A histidine, set on a helix beside a phenylalanine and an isoleucine, offers a binder something to hydrogen-bond with among hydrophobic neighbors. It belongs to our target, a HEPN domain-containing protein from Cyanophyceae.

The target reads: MNDLSEARSLLNAANRDLRAMSGMTDSQVFADEIFGFHGQQTAEKALKAWISALGEVFPFTHDVAALLRIIEAKGYDVSSFWELAAFNDFAVRLRYAELENDVEPLDREQSIAMAQAIYQHVDNFISGQVSS

Our starting minibinder, 75 residues long, reads: SDEFDPSDEEGIEFVRAFLPDSEKSDEEIVEAWRVYQEFIDSFADNGGEMTPEDRETYKKAAEVFGPVLGMDPDQ

Folding the sequences together gives this model.
Amino acid sequence: MNDLSEARSLLNAANRDLRAMSGMTDSQVFADEIFGFHGQQTAEKALKAWISALGEVFPFTHDVAALLRIIEAKGYDVSSFWELAAFNDFAVRLRYAELENDVEPLDREQSIAMAQAIYQHVDNFISGQVSS
Amino acid sequence: SDEFDPSDEEGIEFVRAFLPDSEKSDEEIVEAWRVYQEFIDSFADNGGEMTPEDRETYKKAAEVFGPVLGMDPDQ
């Protein structure tokens, strides 16, 4: 049984993170860490909303790739969204980079576009479930 | 009562994973995390512009989350 109320609640929370990261374009004010954190939160919450809309119980994890694998296992095409896992890699790379003093910059426009895309896809999916 | 909701627990988990040597109590982390959520709600609602009040909540949250999120309290 799907839980569209839970799915909508999670997606609304994802949208709040998406709006926050979309406002963090100035890297002199907002570090990659805070920007990337909200990108990760957007992806995680949107994917959990999708799983909930499928009537499945999502695991308590921050691992975006694991969430994508659950959706793929249910027969849905996630091929456009594997790059979202980079948000998890950024958080791990940041911790690793502190030890090695090496940090790769995030492409903020691309990151926002990826986060917007998963948000919109799940919004469309949930809306289609209601009208059906 | 001392119950933390799931959002509060996210703040604690975040600090303990990335700052294992932090001397902040769970209560201090939760307070700062709630302040950070107030910042995010206002910042998101204002289209990504920081009000003077947002700068205060940002600064308060940075005392706990600055080392992890790269927050400069003087921004």
């Amino acid at each position: 049984m799907n839980d569209l109320s839970e799915a909508r609640s999670l997606l609304n929370a994802a949208n709040r993170d998406l709006r926050a990261m979309s406002g963090m374009t100035d890297s002199q004010v907002f570090a990659d860490e805070i920007f990337g954190f909200h990108g990760q939160q957007t992806a995680e919450k949107a994917l959990k909303a999708w799983i909930s809309a499928l009537g499945e119980v999502f695991p308590f994890t921050h691992d975006v790739a694991a969430l994508l694998r659950i959706i793929e296992a249910k027969g849905y095409d996630v091929s456009s969204f594997w790059e979202l896992a980079a948000f998890n890699d950024f958080a791990v790379r940041l911790r690793y980079a502190e030890l090695e003093n090496d940090v790769e910059p995030l492409d903020r426009e691309q990151s926002i576009a990826m986060a917007q895309a998963i948000y919109q896809h799940v919004d469309n999916f949930i809306s289609g479930q209601v009208s059906s | 009562s001392d119950e933390f909701d799931p959002s509060d627990e996210e703040g604690i988990e975040f600090v303990r994973a990335f700052l294992p040597d932090s001397e902040k109590s769970d209560e201090e982390i939760v307070e700062a995390w709630r302040v950070y959520q107030e910042f995010i709600d206002s910042f998101a609602d204002n289209g990504g512009e920081m009000t003077p009040e947002d700068r205060e909540t940002y600064k308060k949250a940075a005392e706990v989350f600055g080392p992890v999120l790269g927050m400069d309290p003087d921004q």

That histidine is the target's His38. The binder's second helix lies against it, reaching target Ile34 and Phe37 as well as Ala20, Met24 and Phe30. Everything we say about binding is estimated from computed structures, and none of it has been checked by experiment. Each candidate carries swaps in the binder and is compared with the incumbent, the best design so far.

We begin with P20D+D45W. Binder Pro20 grazes target Arg95, and Asp45 forms a salt bridge with target Arg19. The candidate ranks about level, so the incumbent stays. Asp20 finds no steady partner, and Trp45 trades the salt bridge for a backbone hydrogen bond to Arg19, suggesting that this charge pair is replaceable.

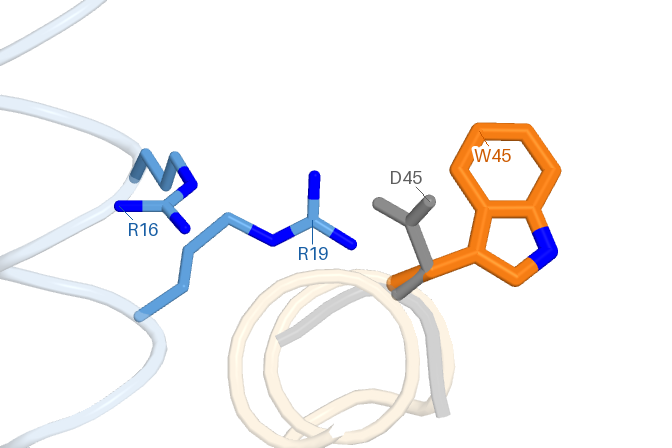
D45W near target Arg16 and Arg19, with the old side chain gray, the new one orange and target residues blue. These views use one predicted model apiece and draw its polar contacts as dashes; the description keeps to bonds found in a majority of the models.

Now take Y36K+I40F. Binder Tyr36 rests against target Ile34 and His38 and hydrogen-bonds to the histidine, while Ile40 touches target Ala20 and His38. This pair ranks far worse, and its placement is too uncertain to read contacts from. Losing the ring and hydroxyl could be responsible, as could crowding by phenylalanine.

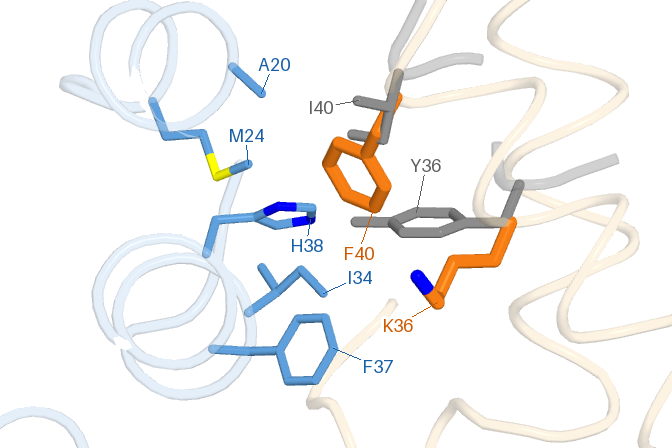
I40F and Y36K with target Ala20, Met24, Ile34, Phe37 and His38.

In F43V+L69E, binder Phe43 starts out covering target Ala20, Gly23, Met24 and Phe30. Leu69 lies against target Ile34 and Phe37, with a backbone hydrogen bond to Ile34. Predicted binding is much worse, and no reliable arrangement emerges. Valine probably cannot fill the ring's space, and glutamate brings charge to a hydrophobic surface.

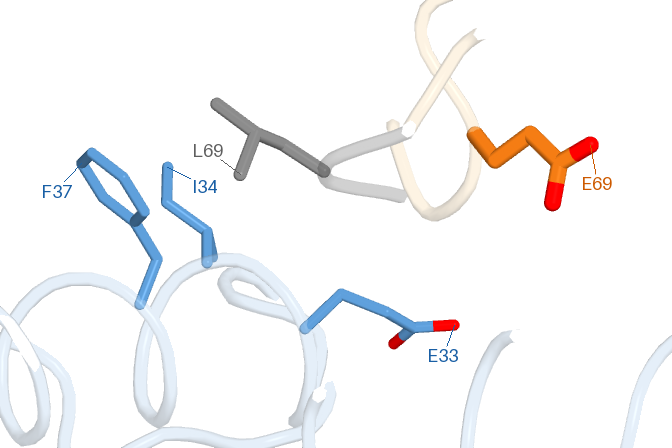
L69E, overlaid on the incumbent's pose, beside target Glu33, Ile34 and Phe37.

D2H+M71K changes both ends of the binder. Asp2 has no regular partner, and Met71 leans on target Ile34. The candidate ranks better and becomes the incumbent. His2 still touches nothing steadily, but binder Lys71 and Val68 make backbone hydrogen bonds with target Val29 and Ile34, respectively. A better-seated loop may explain the gain, though we cannot credit either swap alone.

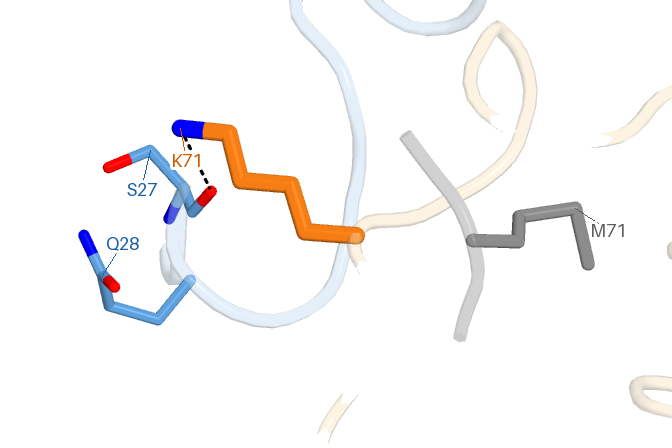
M71K near target Ser27 and Gln28, with the earlier binder overlaid on the candidate's pose.

Consider E3P+F18I. Binder Glu3 makes no lasting contact, while Phe18 sits against target Glu33, Ala91 and Leu94. The result is predicted to bind better, and we carry both swaps forward. Ile18 keeps Glu33 and gains a backbone hydrogen bond to target Arg95. Pro3 only brushes the target, but its neighbors settle in: His2 against target Arg16, Phe4 against target Ser9 and Leu10. Proline may stiffen this N-terminal stretch in a useful shape.

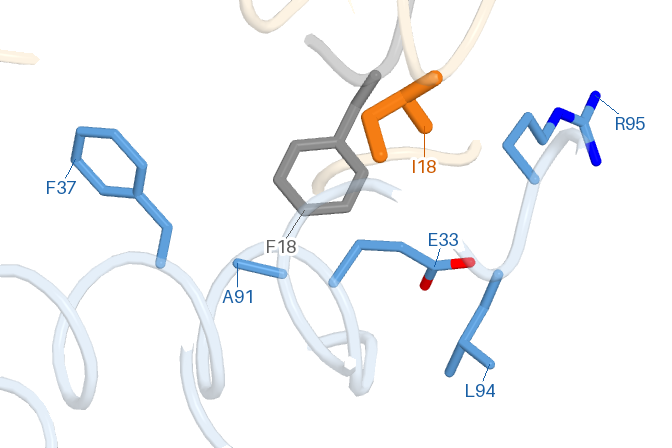
F18I among target Glu33, Phe37, Ala91, Leu94 and Arg95.

G48N+G70Y replaces two loop glycines in the binder. Gly48 skims target Arg19 and Gly23, and Gly70 skims target Gln28, Val29 and Ala31. The candidate ranks far worse. Asn48 settles against Gly23 and Tyr70 makes only glancing contact, while the new His2 and Phe4 packing disappears. Glycine allows backbone angles other residues resist, so one or both loops may be strained.

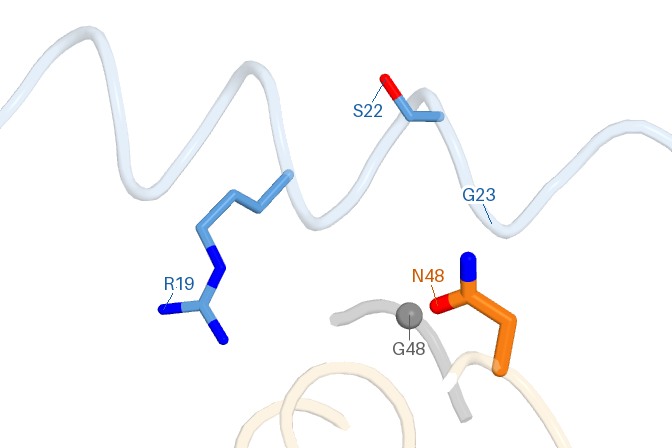
G48N beside target Arg19, Ser22 and Gly23.

With F43V+V68F, we again alter binder Phe43 on its patch around target Met24, along with Val68, which touches target Ile34. The ranking is much worse, and the complex cannot be modeled with confidence. F43V is common to two such results, which casts suspicion on it, although a bulky Phe68 could also interfere.

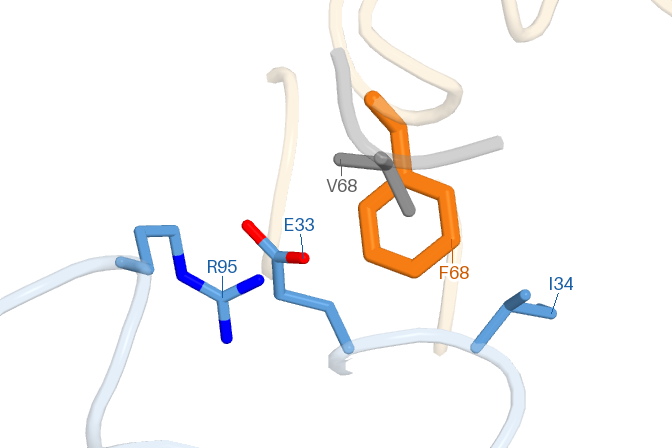
V68F near target Glu33, Ile34 and Arg95.

Next comes K71R+P73E. In the incumbent, binder Lys71 now lies against target Gln28 and hydrogen-bonds with it, including backbone to backbone. Pro73 brushes target Val29. This candidate is predicted to bind worse. Arg71 hardly reaches Gln28, Glu73 has no stable partner, and N-terminal packing is lost. Keeping the positive charge seems insufficient, though removing proline may also loosen the tail.

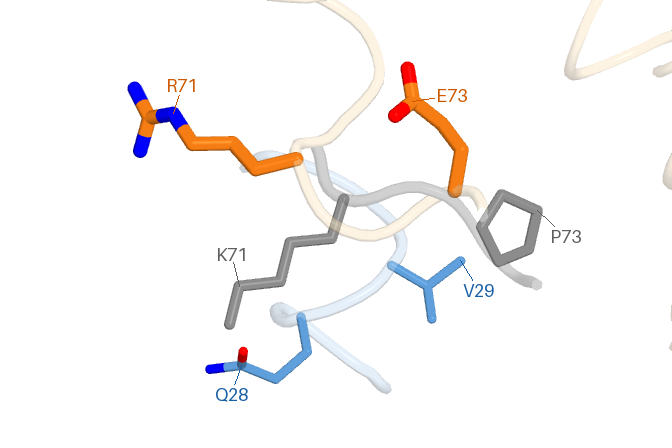
K71R and P73E with target Gln28 and Val29.

F14Y+Y36F adds one hydroxyl and removes another. Binder Phe14 contacts target Glu33, Ile34 and Phe37, and Tyr36 holds its hydrogen bond to target His38. The pair ranks far worse, with no trustworthy placement. Perhaps the added hydroxyl cannot be accommodated, perhaps the missing one is needed, or both.

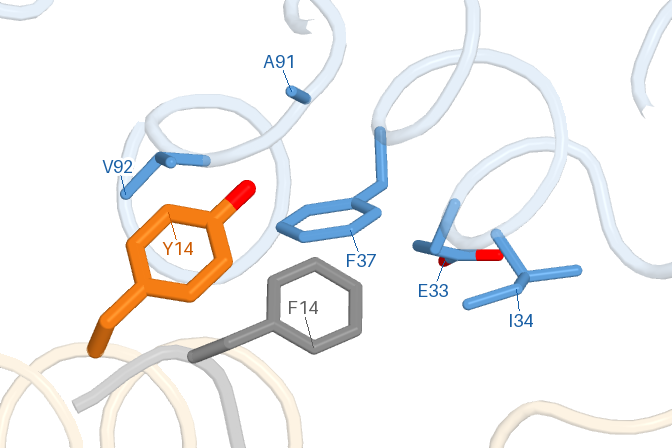
F14Y, overlaid on the incumbent's pose, with target Glu33, Ile34, Phe37, Ala91 and Val92.

Turn to F4M+Y36T. Binder Phe4 lies across target Ser9, Leu10 and Ala13, with a backbone hydrogen bond to target Lys45, and Tyr36 sits at target Ile34 and His38. Predicted binding is far worse, and the docking is again uncertain. Both rings are gone, and threonine is probably too short to stand in for tyrosine.

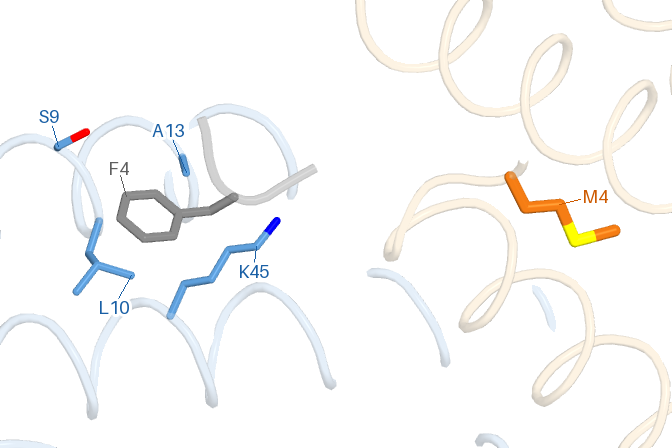
F4M, overlaid on the incumbent's pose, near target Ser9, Leu10, Ala13 and Lys45.

In P6L+F14Y, both original binder residues touch target Phe37, with Phe14 also reaching Glu33 and Ile34. This one ranks worse. Leu6 and Tyr14 both keep Phe37, but Tyr14 gives up the other two partners, and binder Phe4 loses its bond to target Lys45. The hydroxyl may push the ring out of a snug position.

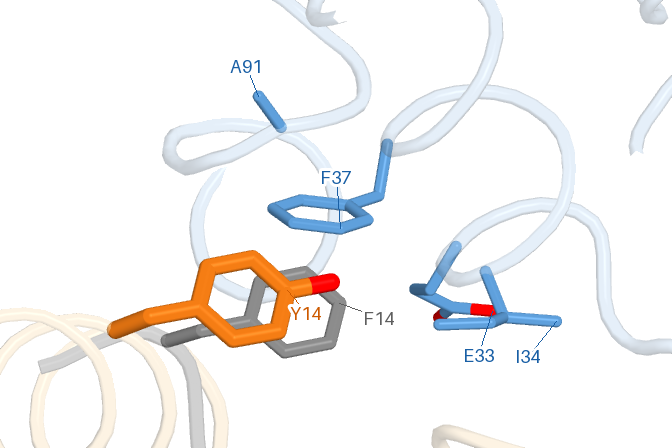
F14Y with target Glu33, Ile34, Phe37 and Ala91.

What about F4Y+G47N? Binder Phe4 covers target Ser9, Leu10 and Ala13 and bonds through backbone to Lys45, while Gly47 has no consistent contact. The candidate is predicted to bind better and takes over as incumbent. Tyr4 keeps the same partners, and Asn47 just grazes target Arg19. These contacts do not explain the gain, but this ring position accepts a hydroxyl.

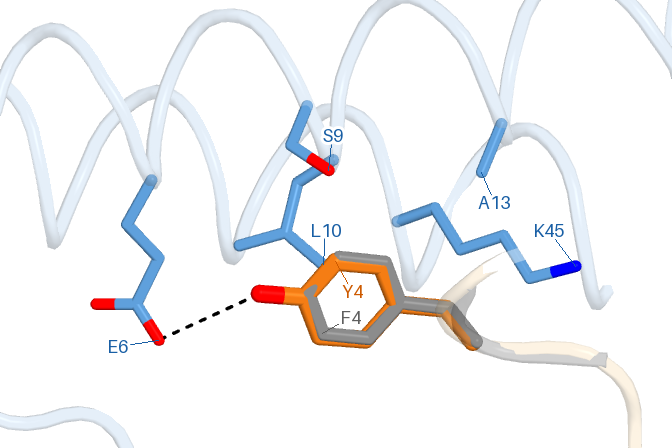
F4Y beside target Glu6, Ser9, Leu10, Ala13 and Lys45.

E10R+F43Y involves binder Glu10, which touches and hydrogen-bonds to target His62, and Phe43, on the patch around target Met24. It ranks much worse. Tyr43 keeps its packing and even bonds to the backbone of target Gly23. Arg10 touches target Phe37 and His62 but lacks the hydrogen bond, and binder His2 leaves target Arg16. Charge reversal is a plausible culprit, though Tyr43 may contribute.

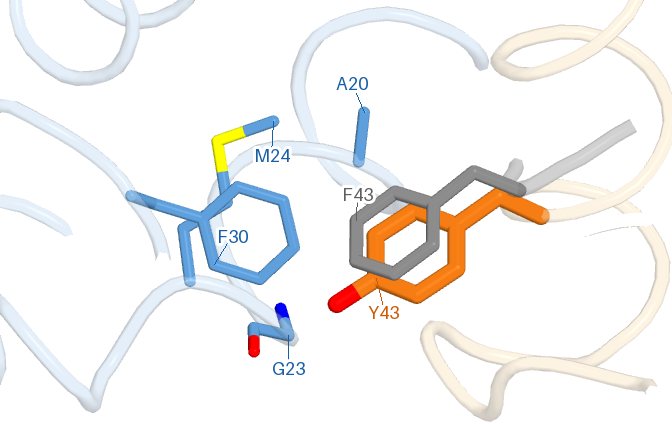
F43Y with target Ala20, Gly23, Met24 and Phe30.

A62I+E63A falls in the binder's third helix, where neither residue regularly meets the target. The ranking is essentially unchanged, and we keep the incumbent. The new side chains stay out of contact too, which probably explains the indifference.

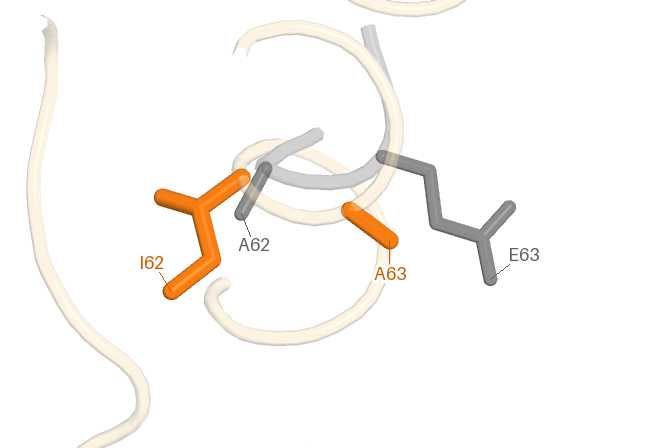
A62I and E63A, with no target residue close enough to draw.

For E10L+M50W, recall that binder Glu10 bonds to target His62, while Met50 rests on target Phe30. The candidate is predicted to bind worse. Trp50 adds target Val29, but Leu10 touches Phe37 instead of His62, and N-terminal contacts fall away. Although binder Glu13 picks up a bond to His62, both replacements of Glu10 have now accompanied a decline, suggesting that its carboxylate matters.

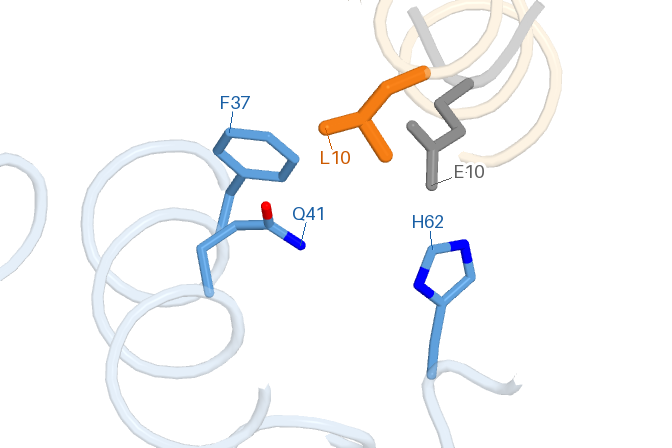
E10L near target Phe37, Gln41 and His62.

Now look at I18T+K71R. Binder Ile18 currently touches target Glu33 and Ala91, and Lys71 has packing and a backbone bond with target Gln28. The pair ranks worse. Thr18 retains both partners, while Arg71 shifts its backbone bond to target Val29, and binder Tyr58 loses its packing there. Arginine may unsettle this loop, or threonine may offer too little hydrophobic surface.

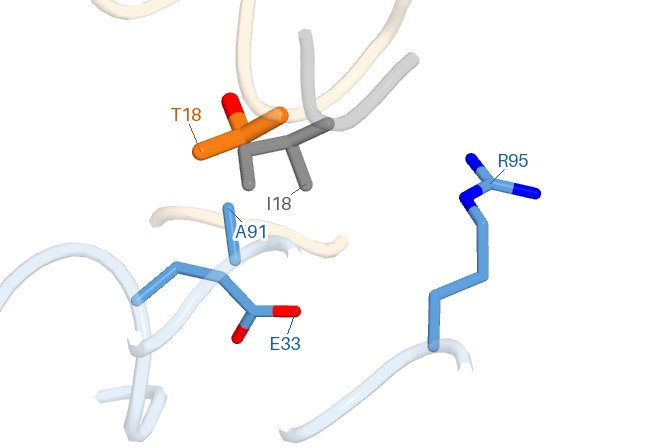
I18T with target Glu33, Ala91 and Arg95.

I18L+F39H revisits binder Ile18, against target Glu33 and Ala91, and changes Phe39, which meets target Phe30. Here the ranking is far worse. Leu18 preserves the same contacts, but His39 has no dependable partner, and binder Tyr36 stops packing against target His38. The more polar ring at 39 is the likelier cause, though it is never tested alone.

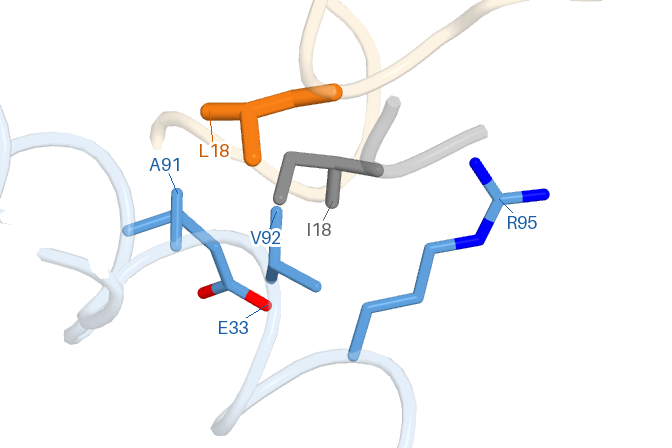
I18L beside target Glu33, Ala91, Val92 and Arg95.

In P3A+Y36F, binder Pro3 lightly touches target Ser9 and Ala13, and Tyr36 packs against target Ile34 and His38, hydrogen-bonding to the latter. The candidate is predicted to bind much worse. Phe36 still meets both and adds target Phe37, but the hydrogen bond is gone, the binder shifts, and Ala3 and its neighbors lose contacts. Every candidate lacking Tyr36 ranks far worse, so its hydroxyl plausibly positions the binder, although a second swap always comes along.

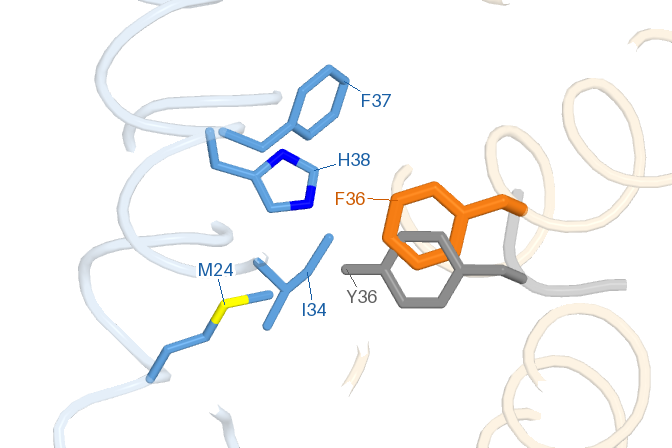
Y36F with target Met24, Ile34, Phe37 and His38.

The best design overall combines D2H+M71K, E3P+F18I and F4Y+G47N. It ranks far better than the start, and its interface is modeled with confidence.

Its sequence reads: SHPYDPSDEEGIEFVRAILPDSEKSDEEIVEAWRVYQEFIDSFADNNGEMTPEDRETYKKAAEVFGPVLGKDPDQ

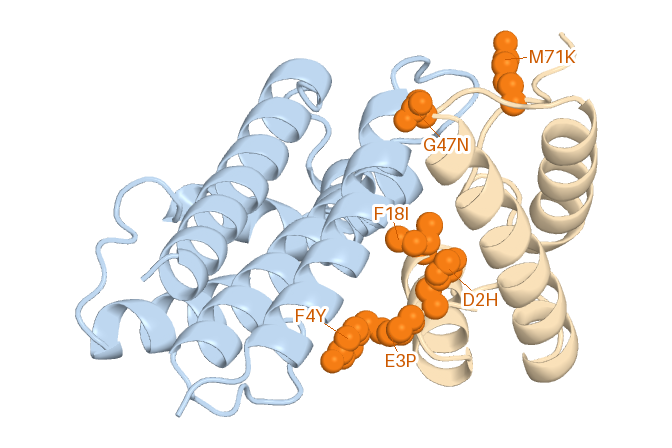
The whole final complex, with the target pale blue, the binder pale orange and side chains that differ from the start as orange spheres.

So what does this target want? The predictions favor a hydrophobic center with precisely placed polar groups, remembering that every swap is judged in a pair. On the binder, that means tyrosine at 36 to hydrogen-bond with target His38, phenylalanine at 14 against target Ile34 and Phe37, and phenylalanines at 39 and 43 around target Phe30. Aliphatic side chains suit binder positions 40, 68 and 69, and isoleucine suits 18.

Around that center, the predictions favor glutamate at 10 for target His62, lysine at 71 beside target Gln28, and an N-terminal His2, Pro3 and Tyr4 lying along target Ser9 to Arg16. Binder positions 20, 45, 62 and 63 look tolerant. The changes to avoid, on these predictions, are shrinking the central rings, moving their hydroxyls, putting charge into the hydrophobic patch, and replacing the binder's Gly48 and Gly70 together.